# Side-chain swaps in a minibinder against an LpdD-like protein

The target was an LpdD-like chaperone-like domain-containing protein.

Target sequence: MGTFDDLELKAIRLGLDHLIVITGGAAHVGAASTSFPAANGAIETYTAAVPGHKEHLLTDGLADQISRQLGVTAVVVMGIHYDGLKPEEIEEISRRTERMVDSYIAEIKSANG

Starting minibinder sequence: SKIEIIDVDINNEKQRKRLAEITLEAARGFVELAKKHGANKGAVVTVRVLLRFLLRLGVPEEEVREFKEFLEEN

Here is the predicted structure of the unmutated complex.
Amino acid sequence: MGTFDDLELKAIRLGLDHLIVITGGAAHVGAASTSFPAANGAIETYTAAVPGHKEHLLTDGLADQISRQLGVTAVVVMGIHYDGLKPEEIEEISRRTERMVDSYIAEIKSANG
Amino acid sequence: SKIEIIDVDINNEKQRKRLAEITLEAARGFVELAKKHGANKGAVVTVRVLLRFLLRLGVPEEEVREFKEFLEEN
Repeated sequence: MGTFDDLELKAIRLGLDHLIVITGGAAHVGAASTSFPAANGAIETYTAAVPGHKEHLLTDGLADQISRQLGVTAVVVMGIHYDGLKPEEIEEISRRTERMVDSYIAEIKSANG
Repeated sequence: SKIEIIDVDINNEKQRKRLAEITLEAARGFVELAKKHGANKGAVVTVRVLLRFLLRLGVPEEEVREFKEFLEEN
């Protein structure tokens, strides 16, 4: 098993509500963001995260992207914890989670087409 | 990458219970984080959506009481 191969995205879809749970390592929740289309057509995003911790957590941008691209309410919950991360490893985790969300969005768009 | 996408079938009790367990775990972890570090608008909005999800998955009222109390307090 390669480094960070235990990163996993579970998506639970219930109508226009998408719950996205991204986990890796000693997974416990470190951040969550909720995004949705507001009445004026803009995407509103609200985030709660552990203050002062290392931020391999990208929930803000990921939730916004899902809501914007799919027109849904998206809750992204992230629980990623690995000990002793180097800066390049933090960047790799960020890249991998972004690709997983990109793949999720692409999969949903394909199914809707 | 390991991506699992589950479209909820509300008539599949086994699936609903499994998904409710996953959702409950995430929601409880998040509420603990919010209580420890202070609830903000993001925490309130997130718990409200998670509670909506749990109720639609058929989670009993006694198991979601802590989330309702969190919302009443914040």

Every structure and every effect on binding described here was computed rather than measured.

## Round 1: Ala43Trp and Phe53Lys

Both swaps lay in the binder's second helix, where Ala43 grazed target Ala48 and Phe53 rested against target Ile12, Leu14, Asp17, His18 and Leu19. Predicted affinity fell, and the starting sequence remained the working design. The variant could not be placed reliably on the target. A charge on a largely nonpolar patch or crowding by tryptophan could have been responsible.

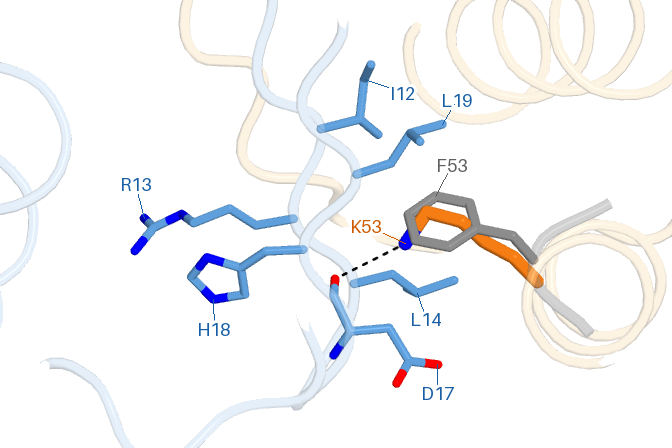
Phe53Lys, with the old side chain in gray, the new one in orange, and target residues including Ile12, Leu14 and Leu19 in blue. Throughout, dashed lines are the polar contacts of just the one model drawn; the text counts only contacts that most of the models share.

## Round 2: Lys2Asn

Lys2, on the binder's strand, lay against target Glu8 and paired backbone to backbone with target Leu9. The swap brought a predicted gain and entered the working design. Asn2 kept those contacts and added a hydrogen bond to the backbone of target Asp5, so its short amide probably helped fasten the start of the strand.

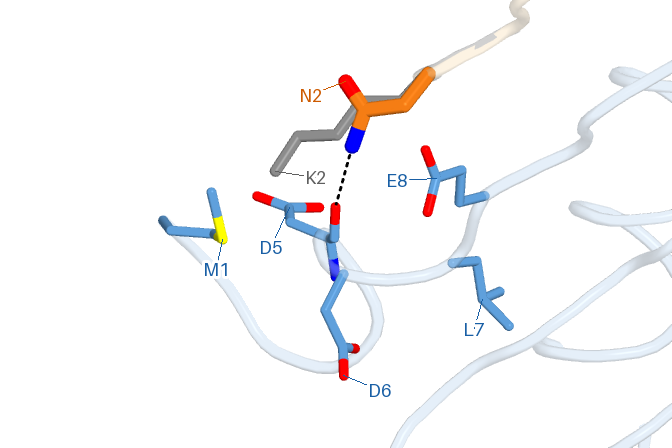
Lys2Asn beside target Asp5, Leu7 and Glu8.

## Round 3: Val8Phe and Arg52His

Binder Val8, in the loop after the strand, touched target Leu14 and shared a backbone hydrogen bond with target Arg13. Arg52, in the second helix, formed a salt bridge with target Asp17. The pair was dropped after a predicted loss. Phe8 still met Leu14 but lacked the backbone bond, and His52 made no lasting contact. Either missing polar link could have outweighed new contacts elsewhere with target Val21 and Tyr46.

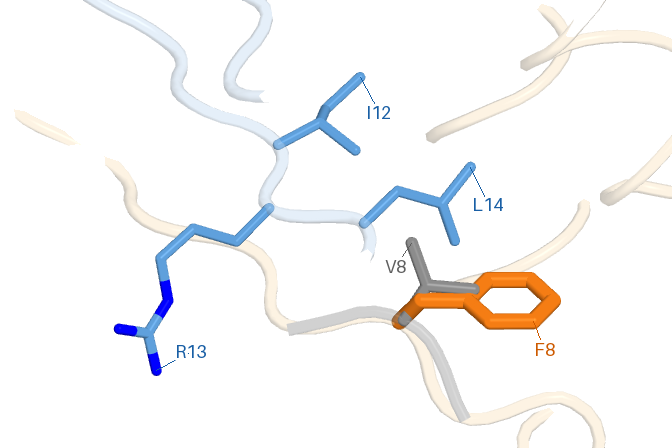
Val8Phe near target Ile12, Arg13 and Leu14.

## Round 4: Ile5Glu and Thr46Tyr

Ile5 reached from the binder's strand to Tyr104, Glu107 and Ile108 on a target helix, while Thr46, in the binder's second helix, hydrogen-bonded to target Thr34. Predicted affinity fell sharply, and neither swap was kept. No dependable model of the complex emerged. Glu107 may have repelled the glutamate, or tyrosine may have been too large for threonine's place.

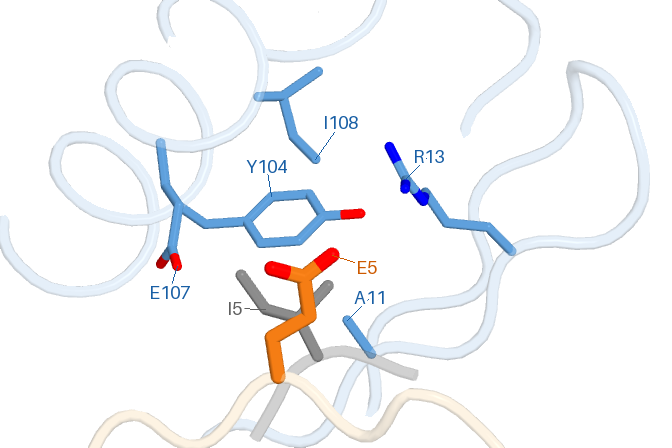
Ile5Glu among target Arg13, Tyr104, Glu107 and Ile108.

## Round 5: Ile5Trp and Thr23His

Binder Ile5, against the same target helix, was replaced along with Thr23, which touched target Leu19 from the binder's first helix. A large predicted loss ruled the pair out. The binding arrangement was uncertain, leaving no contacts to explain the result, although both swaps added bulk at the interface.

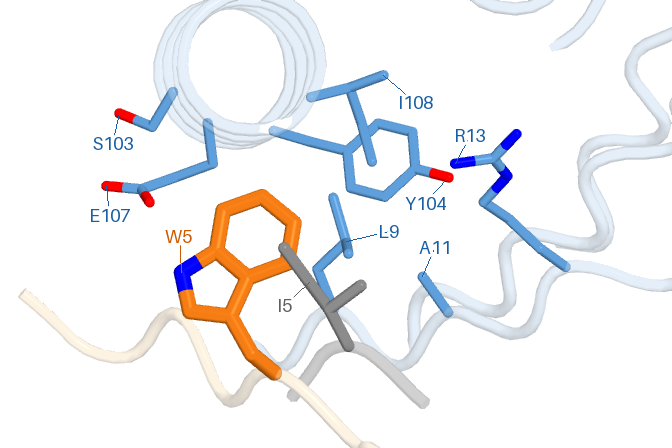
Ile5Trp with target Ala11, Tyr104, Glu107 and Ile108.

## Round 6: Phe53Asn

This swap removed the binder's aromatic ring from target Ile12, Leu14, Asp17, His18 and Leu19. Predicted affinity fell, so phenylalanine stayed. Asn53 touched Leu14 and hydrogen-bonded to Asp17 but no longer reached the rest of the patch. The new bond apparently could not repay the loss of nonpolar burial.

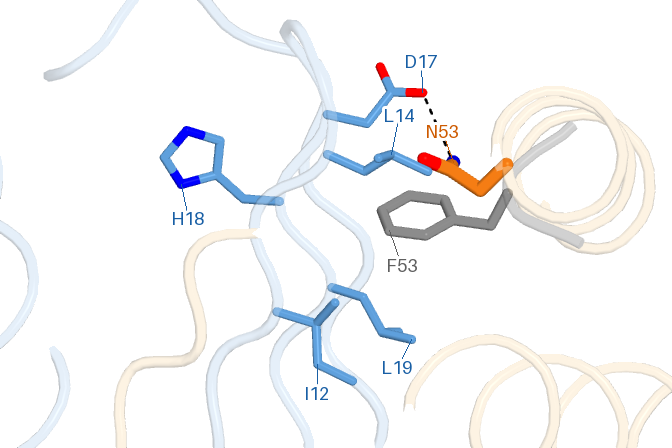
Phe53Asn facing target Ile12, Leu14, Asp17, His18 and Leu19.

## Round 7: Arg56Lys

Arg56, in the binder's second helix, leaned on target Leu14. With lysine there, predicted affinity held steady, and the working design kept arginine. Lys56 preserved the contact and added a salt bridge to target Asp17. That ion pair seemed worth little, perhaps because binder Arg52 already engaged the same carboxylate.

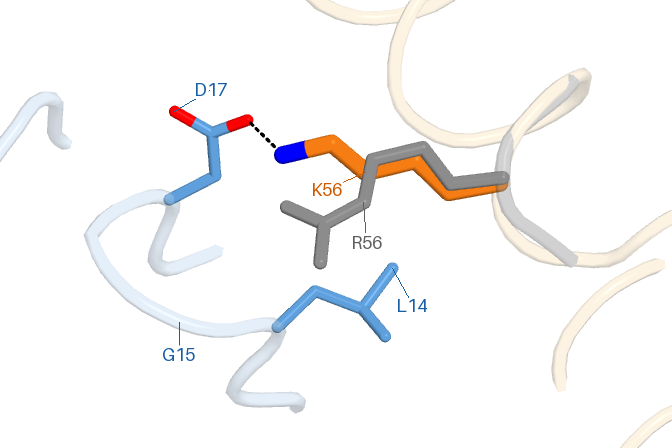
Arg56Lys next to target Leu14, Gly15 and Asp17.

## Round 8: Asn2Ser and Phe53Ala

Binder Asn2 contacted target Asp5, Glu8 and Leu9, and binder Phe53 covered the patch around target Leu14. Shortening both gave a predicted loss, and the variant was set aside. Ser2 paired with the backbone of target Leu7 and Leu9 but gave up Asp5 and Glu8, while Ala53 only brushed target Leu14 and Leu19. The uncovered patch was a plausible cause, though the swaps were not separated.

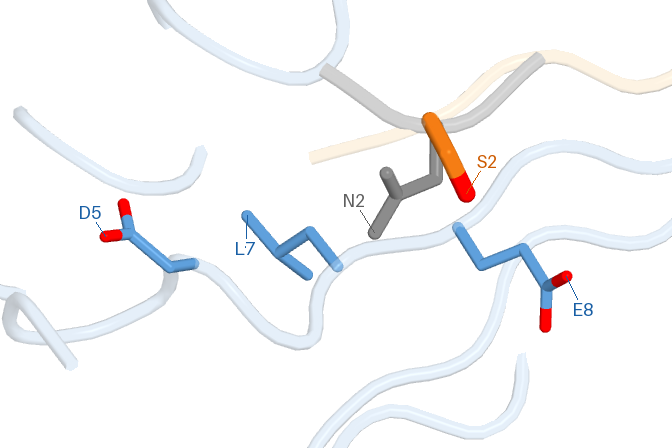
Asn2Ser alongside target Asp5, Leu7 and Glu8.

## Round 9: Asn2Lys and Phe53Leu

The same binder residues changed again: Asn2, bonded to the backbone of target Asp5, and Phe53, spanning target Ile12 to Leu19. Predicted affinity fell, leaving the working design as it was. Lys2 lost the Asp5 bond while gaining a salt bridge to target Glu8, and Leu53 reached only target Leu14 and Asp17. Because lysine undid the favorable swap of round 2, leucine's shorter reach could not be singled out as the cause.

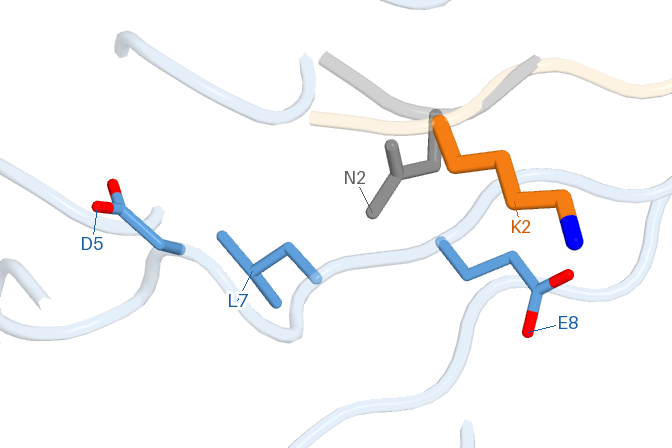
Asn2Lys with target Asp5, Leu7 and Glu8.

## Round 10: Ile10Leu and Phe53Met

Ile10, in the binder's loop after the strand, scarcely reached target Leu14, at the patch that binder Phe53 covered. Predicted affinity rose, and both swaps joined the working design. Leu10 settled against Leu14, and Met53 retained target Ile12, Leu14, Asp17 and Leu19. Binder Phe30 also picked up target Ala31 and Val77. Long, flexible methionine probably stood in for the ring while leucine improved the packing, but their shares were unresolved.

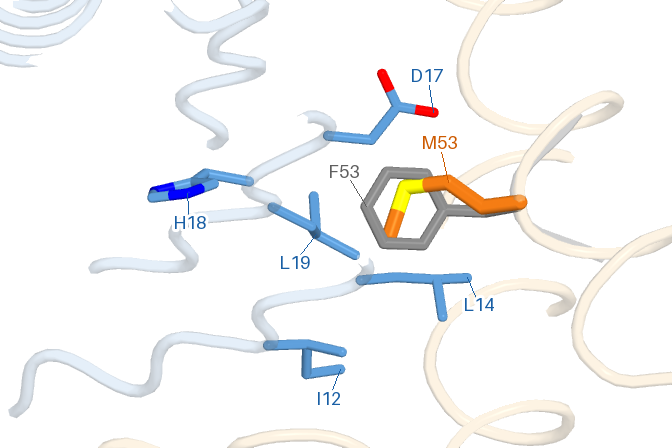
Phe53Met among target Ile12, Leu14, Asp17, His18 and Leu19.

## Round 11: Asp7Met and Arg52Gln

Both binder residues formed salt bridges, Asp7 from the strand to target Arg13 and Arg52 from the second helix to target Asp17. The predicted loss was large, and the swaps were discarded. Met7 still lay against Arg13 but offered no opposite charge, Gln52 found no stable partner, and binder Phe30 lost some packing. Removing these complementary charges together was the likely cost.

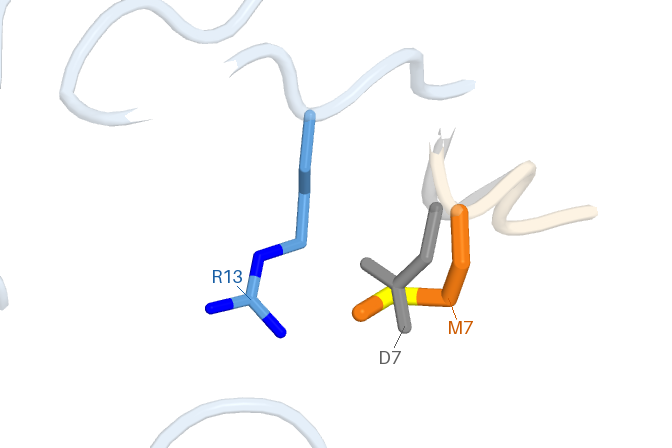
Asp7Met beside target Arg13.

## Round 12: Ile5Asn and Leu19Tyr

Binder Ile5 touched target Arg13, Tyr104, Glu107 and Ile108, and the binder's own Leu19, in its first helix, touched target Ile12. Predicted affinity was essentially unchanged, and neither swap was adopted. Asn5 hydrogen-bonded to Arg13 and Glu107, Tyr19 stayed on Ile12, and binder Asp7 lost its salt bridge. The new polar contacts may have balanced those given up.

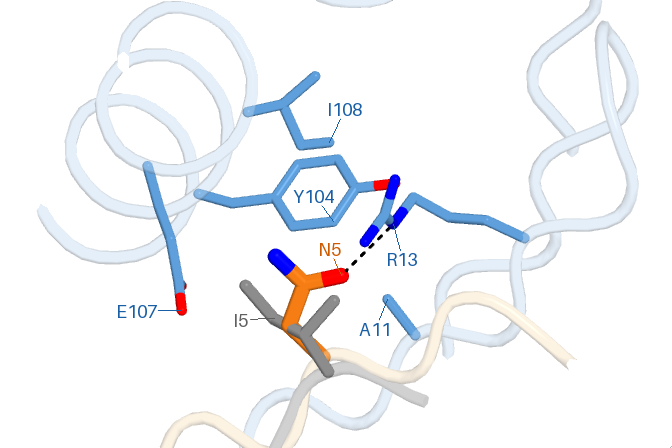
Ile5Asn near target Arg13, Tyr104, Glu107 and Ile108.

## Round 13: Ile3Asn and Thr23Tyr

Ile3, on the binder's strand, nestled against target Leu9 and Met100, while binder Thr23 met target Leu19. The result was a predicted loss, so both were retained. Asn3 still touched Leu9 but traded packing against Met100 for a hydrogen bond to its backbone. Tyr23 extended to target Ile12, which binder Ile22 ceased to touch. An amide in a nonpolar site or disturbance by the larger ring could have explained the fall.

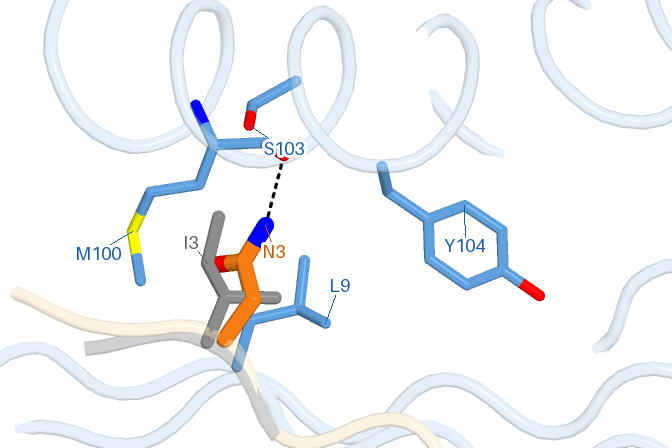
Ile3Asn facing target Leu9, Met100, Ser103 and Tyr104.

## Round 14: Arg52Glu

This swap reversed the charge of binder Arg52, the salt-bridge partner of target Asp17. Predicted affinity fell, and arginine stayed. Glu52 put a carboxylate close to Asp17, probably turning attraction into repulsion. Binder Arg56 formed a bridge to Asp17 instead, apparently without making up the difference.

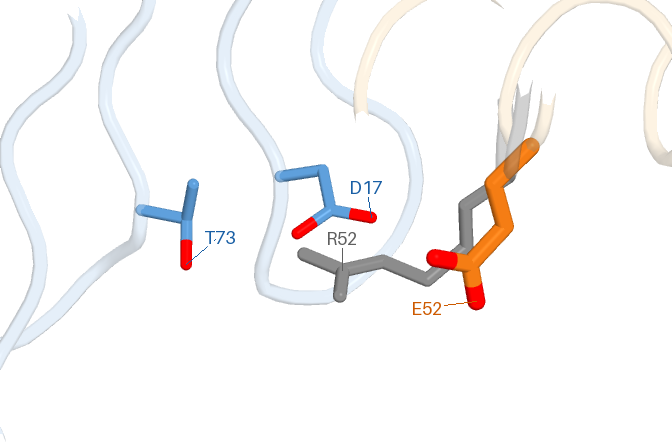
Arg52Glu with target Asp17 and Thr73.

## Round 15: Ile3Met and Leu19Ala

Binder Ile3 sat against target Leu9 and Met100, and binder Leu19 against target Ile12. Predicted affinity rose sharply, and the pair was carried into the working design. Met3 kept the old partners and stretched to target Ser103 and Tyr104. Ala19 still touched Ile12, while packing shifted along the binder's first helix. Methionine's reach may have filled more of the site, or alanine may have let the helix settle; neither swap was tried alone.

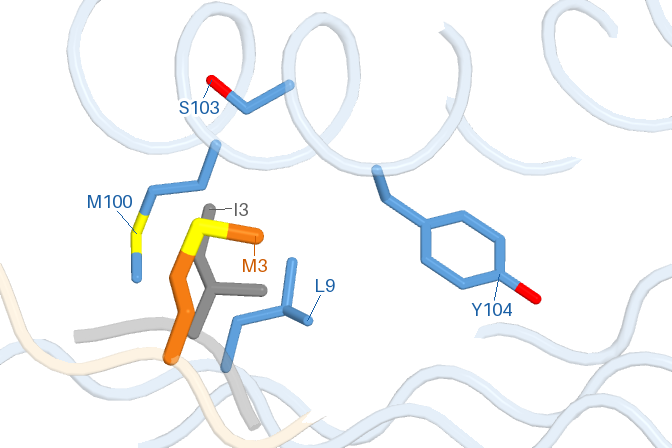
Ile3Met among target Leu9, Met100, Ser103 and Tyr104.

## Round 16: Ile5Lys

Binder Ile5 now rested on target Tyr104 and Glu107. The swap left predicted affinity about level and was not taken up. Lys5 kept both contacts and formed a salt bridge with Glu107. Its hydrocarbon stem probably substituted for isoleucine, with the ion pair bringing little net benefit.

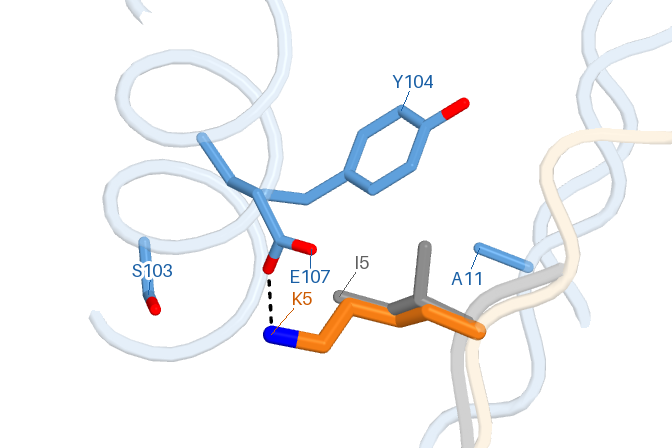
Ile5Lys next to target Ala11, Ser103, Tyr104 and Glu107.

## Round 17: Ser1Asn and Arg56Glu

Ser1, at the binder's tip, had no persistent contact, whereas binder Arg56 touched target Leu14 and hydrogen-bonded to its backbone. There was no clear predicted gain or loss, and the working design stood. Asn1 remained free, and Glu56 stayed on Leu14 without the hydrogen bond, close to target Asp17. Charge therefore seemed to matter less here than at binder position 52.

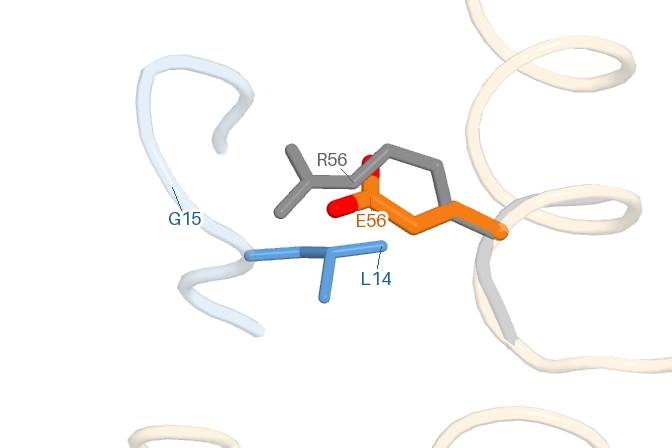
Arg56Glu beside target Leu14 and Gly15.

## The final design

The best design came from round 15. It carried Lys2Asn, Ile3Met, Ile10Leu, Leu19Ala and Phe53Met, a large predicted gain over the start.

Final sequence: SNMEIIDVDLNNEKQRKRAAEITLEAARGFVELAKKHGANKGAVVTVRVLLRMLLRLGVPEEEVREFKEFLEEN

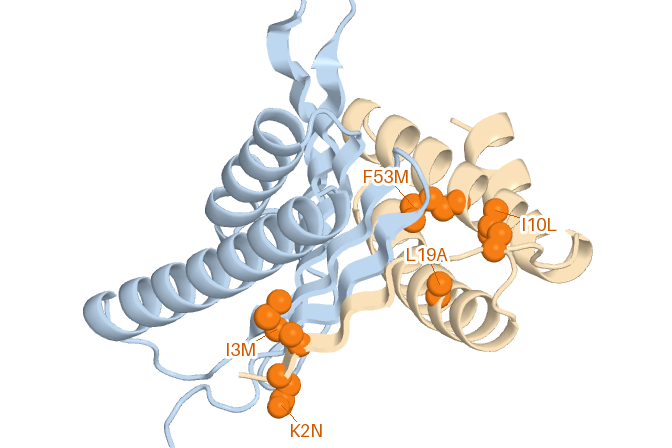
The final complex, with the target in pale blue, the binder in pale orange and the side chains that differ from the start as orange spheres.

## What this target wants from a binder

The predictions favored a binder strand paired with the backbone of target Leu9, Ala11 and Arg13, with asparagine at binder position 2 bonding to target Asp5. They also favored long nonpolar side chains at binder position 3, against target Leu9 and Met100, and at position 53, across target Ile12, Leu14 and Leu19. Methionine served at both in the best design, accompanied by binder Ala19 and Leu10. Complementary charge was favored at binder Arg52, opposite target Asp17, and probably at binder Asp7, opposite target Arg13. Binder Phe30, Leu33, Val45 and Val49 supplied further packing but were never varied.

Binder position 56 tolerated either charge, and position 5 accepted lysine or, with Tyr19, asparagine. The clearest choices to avoid were an acid at 52 and a short polar residue at 53. On evidence from paired swaps only, the predictions also disfavored lysine or alanine at 53, asparagine at 3, glutamate or tryptophan at 5, and bulky rings at 8, 23, 43 and 46.